# Mutating a nanobody against a bacterial DUF3461 family protein

The target is a bacterial DUF3461 family protein: MSDFPTLEELGVTSTEEVVRYSLSREAHLDVLKIHYKRRSGSLLAKSKKFHFRRGLNHSGEAKGEVNCTVQHVSPQLLLAIEELRSLMAERPIRKRAEIKKAIYEKLDNLDVVIDSKLQHLRQQLDDLD

The starting nanobody, numbered sequentially: QVQLQESGGGLVQAGSSLRLACAATGSISGISIMGWYRQAPGKQRGMVAIISSRGSTLYADSVKGRFTISRDNAKNTVYLQMNSLKPEDTATYYCHAFIVYRDRPYLASNNYWGQGTQVTVSS

Predicted complex (target, then binder):
Amino acid sequence: MSDFPTLEELGVTSTEEVVRYSLSREAHLDVLKIHYKRRSGSLLAKSKKFHFRRGLNHSGEAKGEVNCTVQHVSPQLLLAIEELRSLMAERPIRKRAEIKKAIYEKLDNLDVVIDSKLQHLRQQLDDLD
Amino acid sequence: QVQLQESGGGLVQAGSSLRLACAATGSISGISIMGWYRQAPGKQRGMVAIISSRGSTLYADSVKGRFTISRDNAKNTVYLQMNSLKPEDTATYYCHAFIVYRDRPYLASNNYWGQGTQVTVSS
């Protein structure tokens, strides 16, 4: 299960590579720009833009409304921004979880090595008889 | 076509609770996000709460802790539980559905609105 389903729907699948995001408006569209880490040796920063149309509110009945149309921000964009805020806030916690996982893997490897050495020593004892 | 039918509005005193419901009918496959917006006289229509088909929610700051949005995907119905109502919550509440089409959905979206239900909170 994805922690960031809206970002996945947009095609943002390498969430650990996201460095920052920005919002802007181009003509009639809201623009979400996501900046990614660049690998050492790359000459180009990597980013992707996503464009969102604003929805139109109903302008009311034919004669009853003074303000005919009110635009609203795409709900997909709103959820994506909330997920990006969570992603940025989780960075220290996610790094801790990665470190913790690596430590458990090392402990498991040590357990295997220790068991192997113990078994070898026990065999040496048995061989003396 | 998607049709949205709101219910549950009314006149209540401050501090009371109301529960709004919105049922979606018609071509309802692919409804990705449902929610509630409200518009007071002389104001712009604004988001109150939204909920995705996967259960992600977002609330306007003014209603956090007081309002709860929920969704029954089997019935294609969204609910807004409004507690501790204030006169400032007085508005027409509109149900909203947002459909994201699978083939390139991020920028090709459809928005559907209900007719609105009035919520009036007297002091």
């Amino acid at each position: 299960m994805s922690d960031f389903p809206t970002l996945e729907e947009l095609g943002v699948t390498s969430t650990e590579e996201v460095v920052r995001y920005s919002l802007s408006r181009e003509a009639h569209l809201d623009v979400l720009k996501i900046h990614y880490k660049r690998r050492s040796g790359s000459l180009l920063a990597k980013s992707k833009k996503f464009h969102f149309r604003r929805g139109l509110n109903h302008s009311g009945e034919a004669k009853g409304e003074v303000n005919c149309t009110v635009q609203h921000v795409s709900p997909q964009l709103l959820l994506a921004i909330e997920e990006l805020r969570s992603l940025m806030a989780e960075r220290p916690i996610r790094k801790r979880a990665e470190i913790k996982k690596a430590i458990y893997e090392k402990l498991d490897n040590l357990d295997v090595v220790i068991d192997s050495k113990l078994q070898h020593l026990r065999q040496q004892l048995d061989d003396l008889d | 076509q998607v049709q949205l039918q709101e219910s549950g509005g009314g006149l209540v005193q401050a501090g009371s609770s109301l529960r709004l419901a919105c049922a979606a009918t018609g071509s309802i496959s692919g409804i990705s996000i449902m929610g509630w917006y409200r518009q007071a006289p002389g104001k712009q229509r604004g988001m109150v709460a939204i909920i995705s088909s996967r259960g992600s929610t977002l609330y306007a700051d003014s209603v956090k802790g007081r309002f709860t949005i929920s969704r029954d995907n089997a019935k294609n119905t969204v609910y807004l539980q409004m507690n501790s109502l204030k006169p400032e919550d007085t508005a027409t509440y509109y149900c909203h559905a947002f459909i994201v089409y699978r083939d390139r959905p991020y920028l090709a979206s459809n928005n559907y609105w209900g007719q609105g239900t009035q919520v009036t909170v007297s002091s």

Every structure and binding outcome here comes from prediction, and none is measured.

## Candidate 1: V100->L, Y106->F, L107->V

Predicted affinity following V100->L, Y106->F and L107->V turns out far lower than that of the parent, the best design so far. In the parent, these CDR3 residues only graze the target: V100 at Q76, Y106 at H51 and L107 at R53. The candidate cannot be placed reliably on the target, and such light contacts do not explain so large a loss from conservative mutations. The starting design remains the parent.

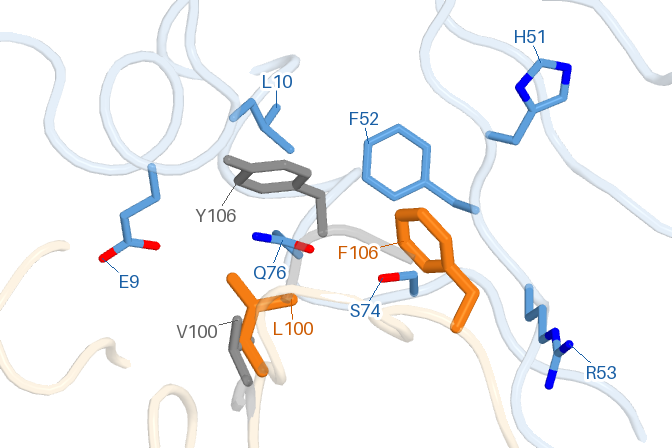
Y106->F and V100->L overlaid on the parent's pose near target H51, R53 and Q76, with old side chains gray, new ones orange and target residues blue. Each close-up shows one of several predicted models, with close polar atoms joined by dashes; some don't hold up in repeat predictions, and the text doesn't count them.

## Candidate 2: I33->V, Y101->R, N111->D

The computed effect of I33->V, Y101->R and N111->D is unfavorable for binding. In the parent, CDR1 residue I33 rests against P75, Q76 and L79 of a target helix. In CDR3, N111 hydrogen-bonds to target H72, while Y101 has no stable partner. Valine may cover the helix less fully, but with no dependable pose the loss cannot be assigned. The mutations are dropped.

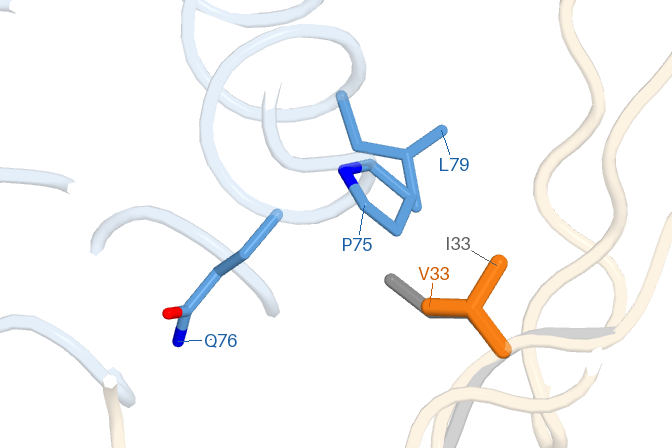
I33->V overlaid on the parent's pose beside target P75, Q76 and L79.

## Candidate 3: S32->D, Y106->R, N111->L

In silico, affinity declines sharply with S32->D, Y106->R and N111->L, and the parent stands. Binder S32 lies at the edge of target E9, and binder Y106 brushes target H51. No reliable complex emerges, so we can only infer the causes: aspartate may repel E9, and leucine cannot make the side-chain hydrogen bond that N111 offers target H72.

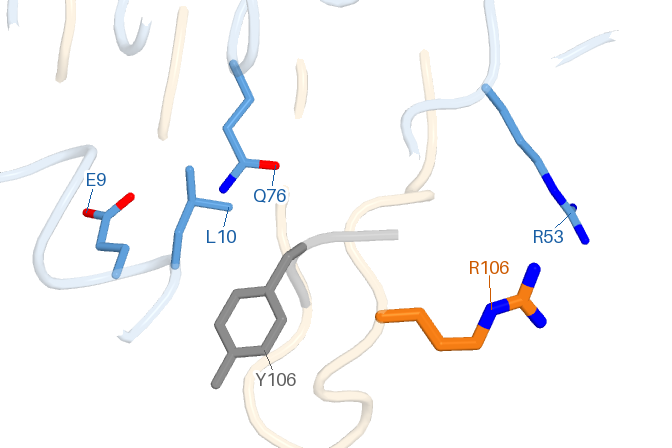
Y106->R overlaid on the parent's pose, with target E9, L10, R53 and Q76.

## Candidate 4: I33->Y, S56->W, L58->H

The prediction flags I33->Y, S56->W and L58->H for a large affinity loss. All three positions face the same target helix. Binder I33 covers P75, Q76 and L79, while in CDR2, S56 skims L79 and E83 and L58 leans on L78 and E82. Bulky rings may crowd this surface, although the candidate has no trustworthy pose to confirm it. None is kept.

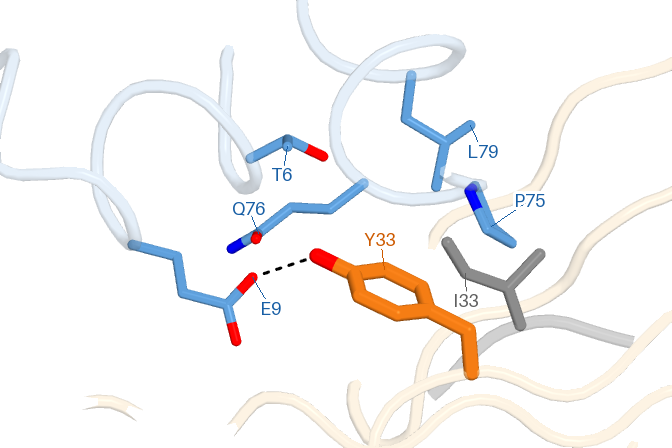
I33->Y among target T6, E9, P75, Q76 and L79.

## Candidate 5: I50->V

With I50->V, the nanobody is expected to bind less strongly. CDR2 residue I50 spans target P75, L78 and L79, whereas valine reaches only L79. The hydrogen bond from framework W113 to the backbone of target L56 also disappears.

This single mutation isolates the position. Valine is just one carbon smaller, which suggests that this hydrophobic patch needs the reach of isoleucine. I50 stays.

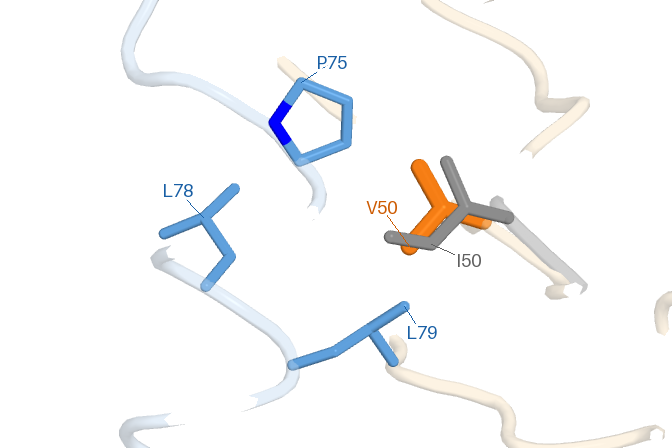
I50->V facing target P75, L78 and L79.

## Candidate 6: I31->R, T57->W, L107->F

Together, I31->R, T57->W and L107->F strengthen predicted binding. Where L107 merely grazed target R53, F107 nestles against target L10 and F52 and forms backbone-to-backbone hydrogen bonds with H51 and R53. The ring plausibly anchors CDR3 so that its main chain can pair with the target strand.

Binder positions 31 and 57, previously without stable partners, now lightly touch target E9 and L79, respectively. Binder R54 gains packing against target E9, and S56 against L79, while H96 loses target P75. F107 shows the clearest structural change, but its contribution is not isolated. All three mutations enter the new parent.

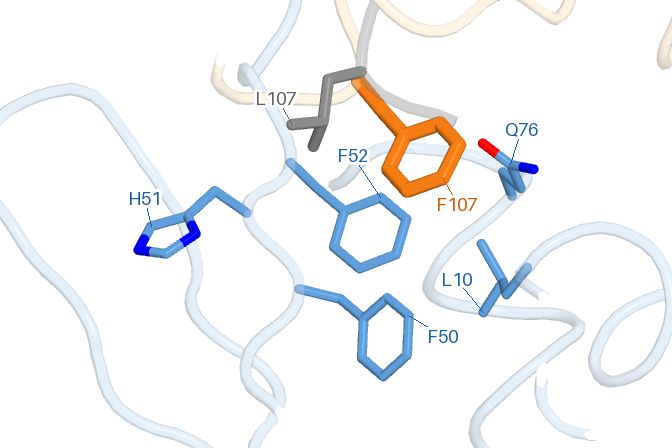
L107->F with target L10, F50, H51 and F52.

## Candidate 7: R31->I, S56->R, F107->L

Modelled affinity following R31->I, S56->R and F107->L turns out far lower. Two mutations restore starting residues, removing the arginine near target E9 and the ring against target L10 and F52. The third replaces a serine that, in this parent, sits against target L79 and hydrogen-bonds to E83. The candidate finds no convincing pose, and this comparison alone cannot separate the causes. The parent is retained.

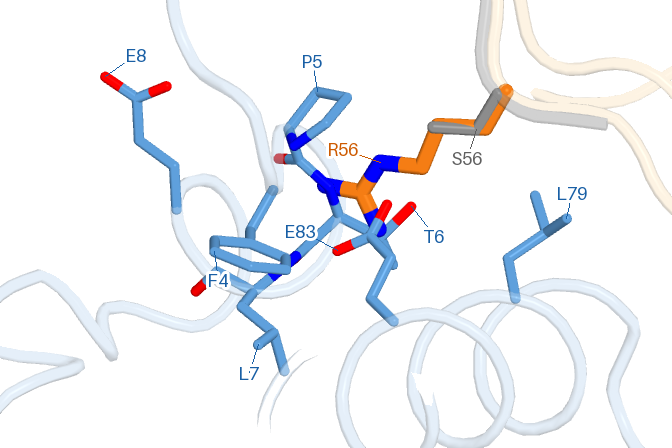
S56->R overlaid on the parent's pose near target P5, L79 and E83.

## Candidate 8: S56->R

The predicted effect of S56->R alone is strongly unfavorable. No reliable placement is found, so this mutation could account for the previous loss without either reversion. Arginine might look like a good partner for target E83, but serine already hydrogen-bonds there while fitting close against target L79. The likely problem is space, which would also fit the loss in the candidate carrying S56->W. S56 stays.

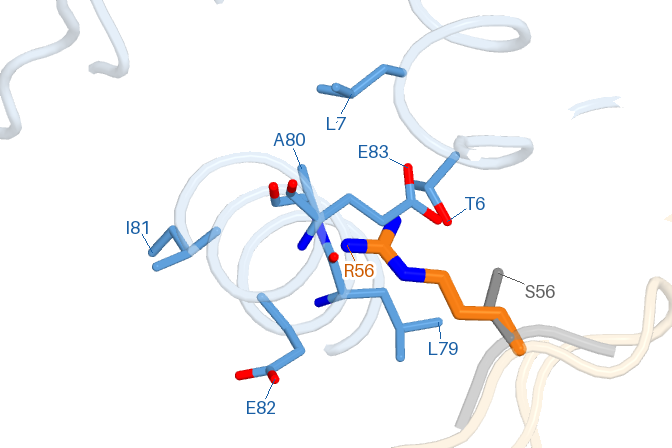
S56->R overlaid on the parent's pose, with target T6, L79, E82 and E83.

## Candidate 9: R54->F, L58->R, A108->E

In silico, affinity declines relative to the parent with R54->F, L58->R and A108->E. In CDR2, F54 still touches target P5 but gives up arginine's hydrogen bond to the P5 backbone, its salt bridge with E8 and its contact with E9. Binder R58 keeps target L78 and gains a salt bridge with E82, yet also approaches the like charge of target R85.

Binder E108 loses alanine's faint contact with target R53, and F107 loses its packing with target L10 and F52 and its backbone bond to H51. The new salt bridge apparently cannot offset these costs, and the parent is unchanged.

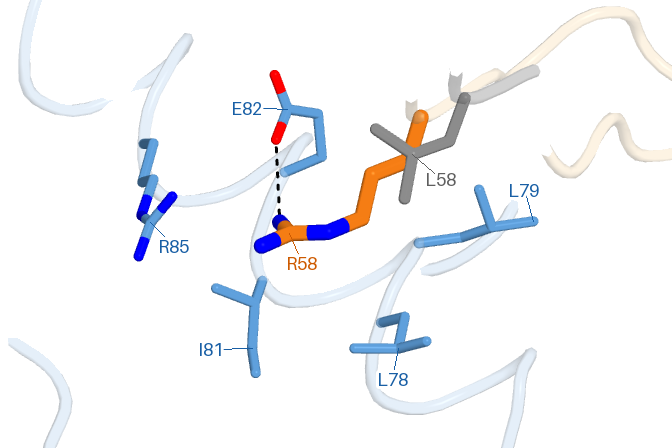
L58->R beside target L78, E82 and R85.

## Candidate 10: I33->V, F107->L, A108->Y

I33->V, F107->L and A108->Y are flagged for a large loss of predicted affinity. The nanobody adopts a different pose. L107 meets target P5, without the packing and backbone pairing that F107 made along the strand. V33 trades target Q76 for L78, and Y108 finds no lasting partner. This is consistent with an anchoring role for F107, although other mutations again accompany its removal. All three are discarded.

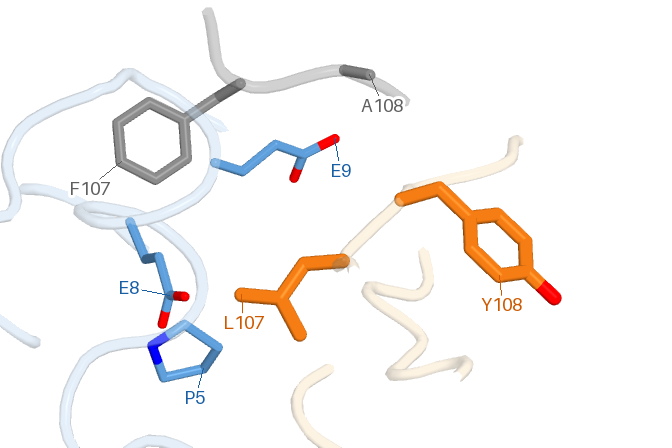
F107->L and A108->Y with target P5, E8 and E9, the parent overlaid on the new pose.

## Candidate 11: V100->P

With V100->P, the nanobody is expected to bind more strongly. Valine lightly touches target E9 and Q76, and proline only grazes Q76, so direct contact does not explain the gain. Proline restricts the backbone and may hold CDR3 in a useful shape.

Elsewhere, binder R31, H96 and W113 settle against target E9, H72 and N57, respectively. Binder R54 loses its bond to the target P5 backbone and its packing with E9, though it forms salt bridges with E8 and E9. Binder Y106 leaves target L29. This candidate becomes the parent.

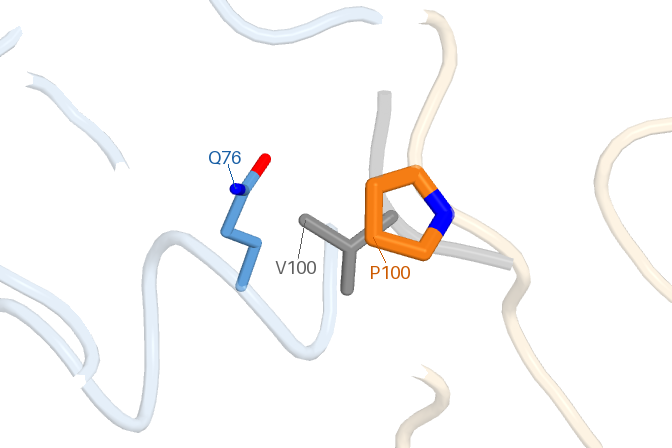
V100->P near target Q76, the parent overlaid on the new pose.

## Candidate 12: R31->Y, R54->F, L58->G

R31->Y, R54->F and L58->G weaken modelled binding. In the parent, both arginines face the acidic target patch at E8 and E9. The candidate sits differently, with Y31 against target V70, Q71 and L78, and F54 against Q71. Glycine loses leucine's hold on target L78 and E82. The positive charges may help orient the nanobody, though the missing leucine could matter too. The parent stands.

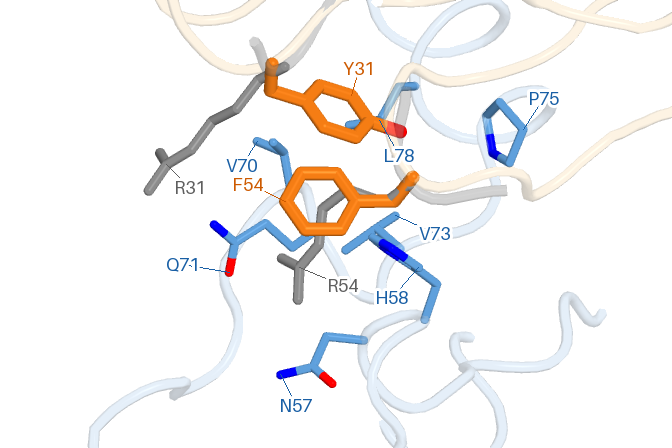
R54->F and R31->Y near target V70, Q71 and L78, the parent overlaid on the new pose.

## Candidate 13: Y101->R, R104->P, N111->D

Predicted affinity following Y101->R, R104->P and N111->D turns out about the same. Binder positions 101 and 104 have no persistent contact before or after, and D111 preserves the hydrogen bond to target H72 despite a shifted pose. Two of these mutations also appear in candidate 2, which casts suspicion on I33->V there, although the parents differ. Nothing is carried forward.

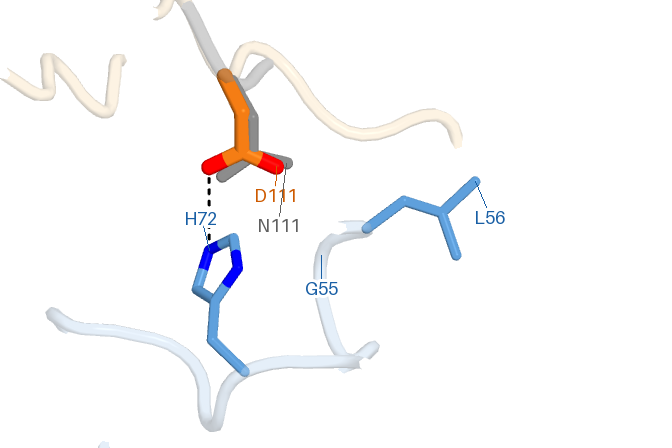
N111->D with target G55, L56 and H72.

## Candidate 14: F98->I, I99->L, N110->S

The computed effect of F98->I, I99->L and N110->S is favorable for binding. The smaller I98 keeps target P75 but releases Q76, while positions 99 and 110 remain without stable partners.

The gains appear elsewhere in CDR3: P100 closes against target Q76, D103 forms a salt bridge with target R53, and Y106 regains target L29. Framework Y37 loses target H72. The mutations may let the loop settle more closely, but none can be credited alone. All three pass into the new parent.

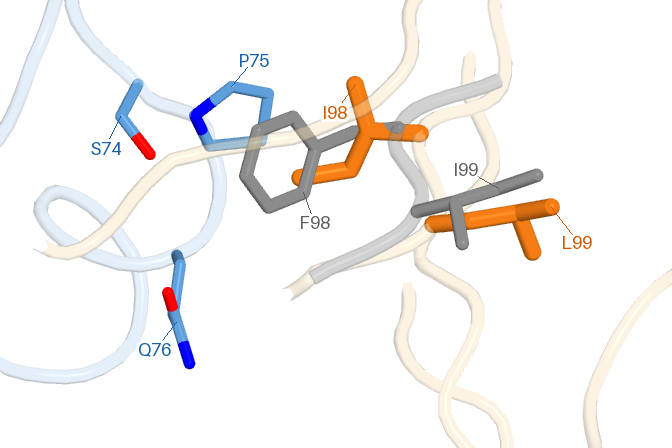
F98->I and I99->L beside target S74, P75 and Q76.

## Candidate 15: R31->Q, R54->Y, L58->M

In silico, affinity falls far below the parent's with R31->Q, R54->Y and L58->M. In the parent, R31 forms a salt bridge with target E9, and R54 with both E8 and E9. Neutral replacements cannot preserve that charge pairing, a plausible reason why no dependable pose is found. Methionine may also fit target L78 and E82 less well than leucine. The mutations are dropped.

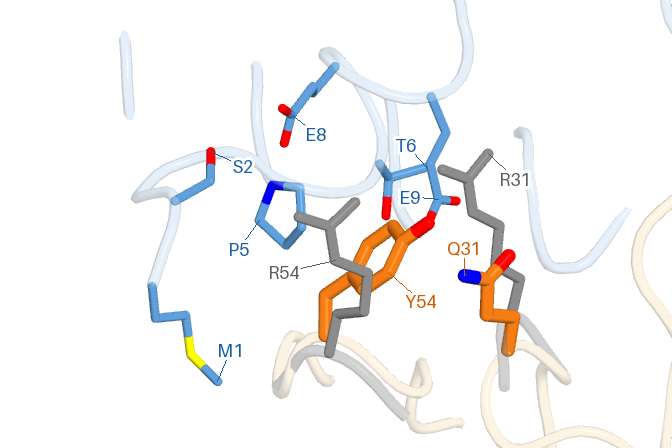
R54->Y and R31->Q overlaid on the parent's pose near target P5, E8 and E9.

## Candidate 16: L58->A, I98->L, P100->L

The prediction flags L58->A, I98->L and P100->L for a large affinity loss. The pose shifts, and A58 meets target D3 and P5 instead of L78 and E82. Binder L98 adds target Q76 and L100 adds target E9, but framework R45 loses target N57, and H96 loses target H72 and P75. Shortening residue 58 or freeing the backbone at 100 may unseat the wider interface despite the local gains. The parent is kept.

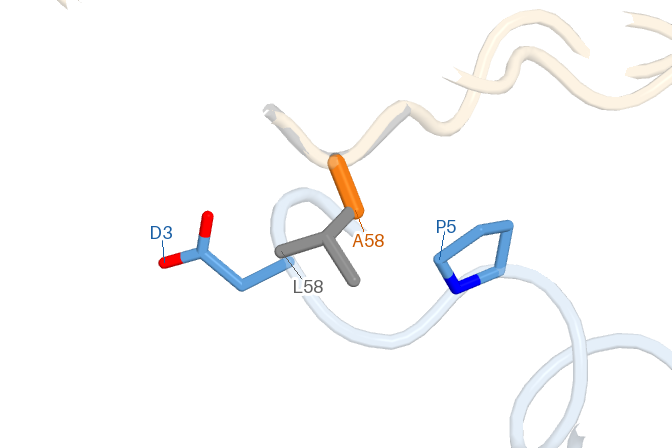
L58->A near target D3 and P5, the parent overlaid on the new pose.

## The resulting design

Candidate 14 is the best overall, with a confidently modelled interface and far better predicted binding than the start. It carries I31->R, T57->W, F98->I, I99->L, V100->P, L107->F and N110->S.

Its sequence: QVQLQESGGGLVQAGSSLRLACAATGSISGRSIMGWYRQAPGKQRGMVAIISSRGSWLYADSVKGRFTISRDNAKNTVYLQMNSLKPEDTATYYCHAILPYRDRPYFASSNYWGQGTQVTVSS

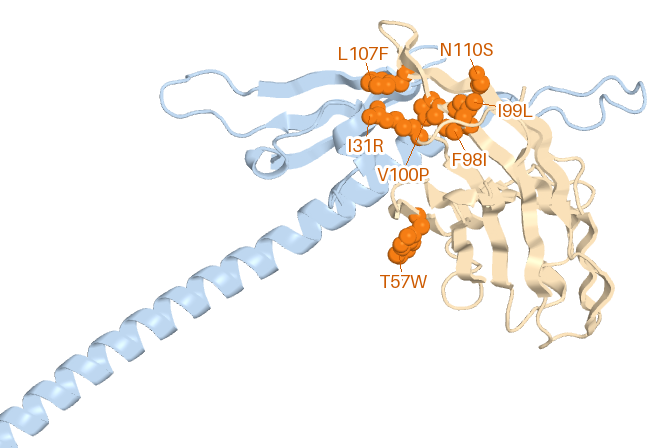
The whole final complex, with the target pale blue, the binder pale orange and side chains that differ from the start as orange spheres.

## What this target wants from a binder

The predictions favor well-fitted aliphatic side chains over the target helix bearing P75, L78 and L79, supplied by binder I33, I50, L58 and I98. Beside them, they favor a small polar residue, S56, which hydrogen-bonds to target E83. Opposite target E8 and E9, they favor the positive charges of binder R31 and R54.

In CDR3, the favored combination has proline at 100 and an aromatic F107 against target L10, F50 and F52, with its backbone paired to H51 and R53. Binder D103 and Y106 add contacts around target R53, H96 covers target H72 and P75, and position 111 supplies a hydrogen bond to H72.

Single mutations give the firmest guidance: keep proline at 100, and avoid valine at 50 and arginine at 56. Grouped mutations argue more tentatively against neutralizing R31 and R54, shrinking F107, replacing L58 or crowding the target helix with bulky rings.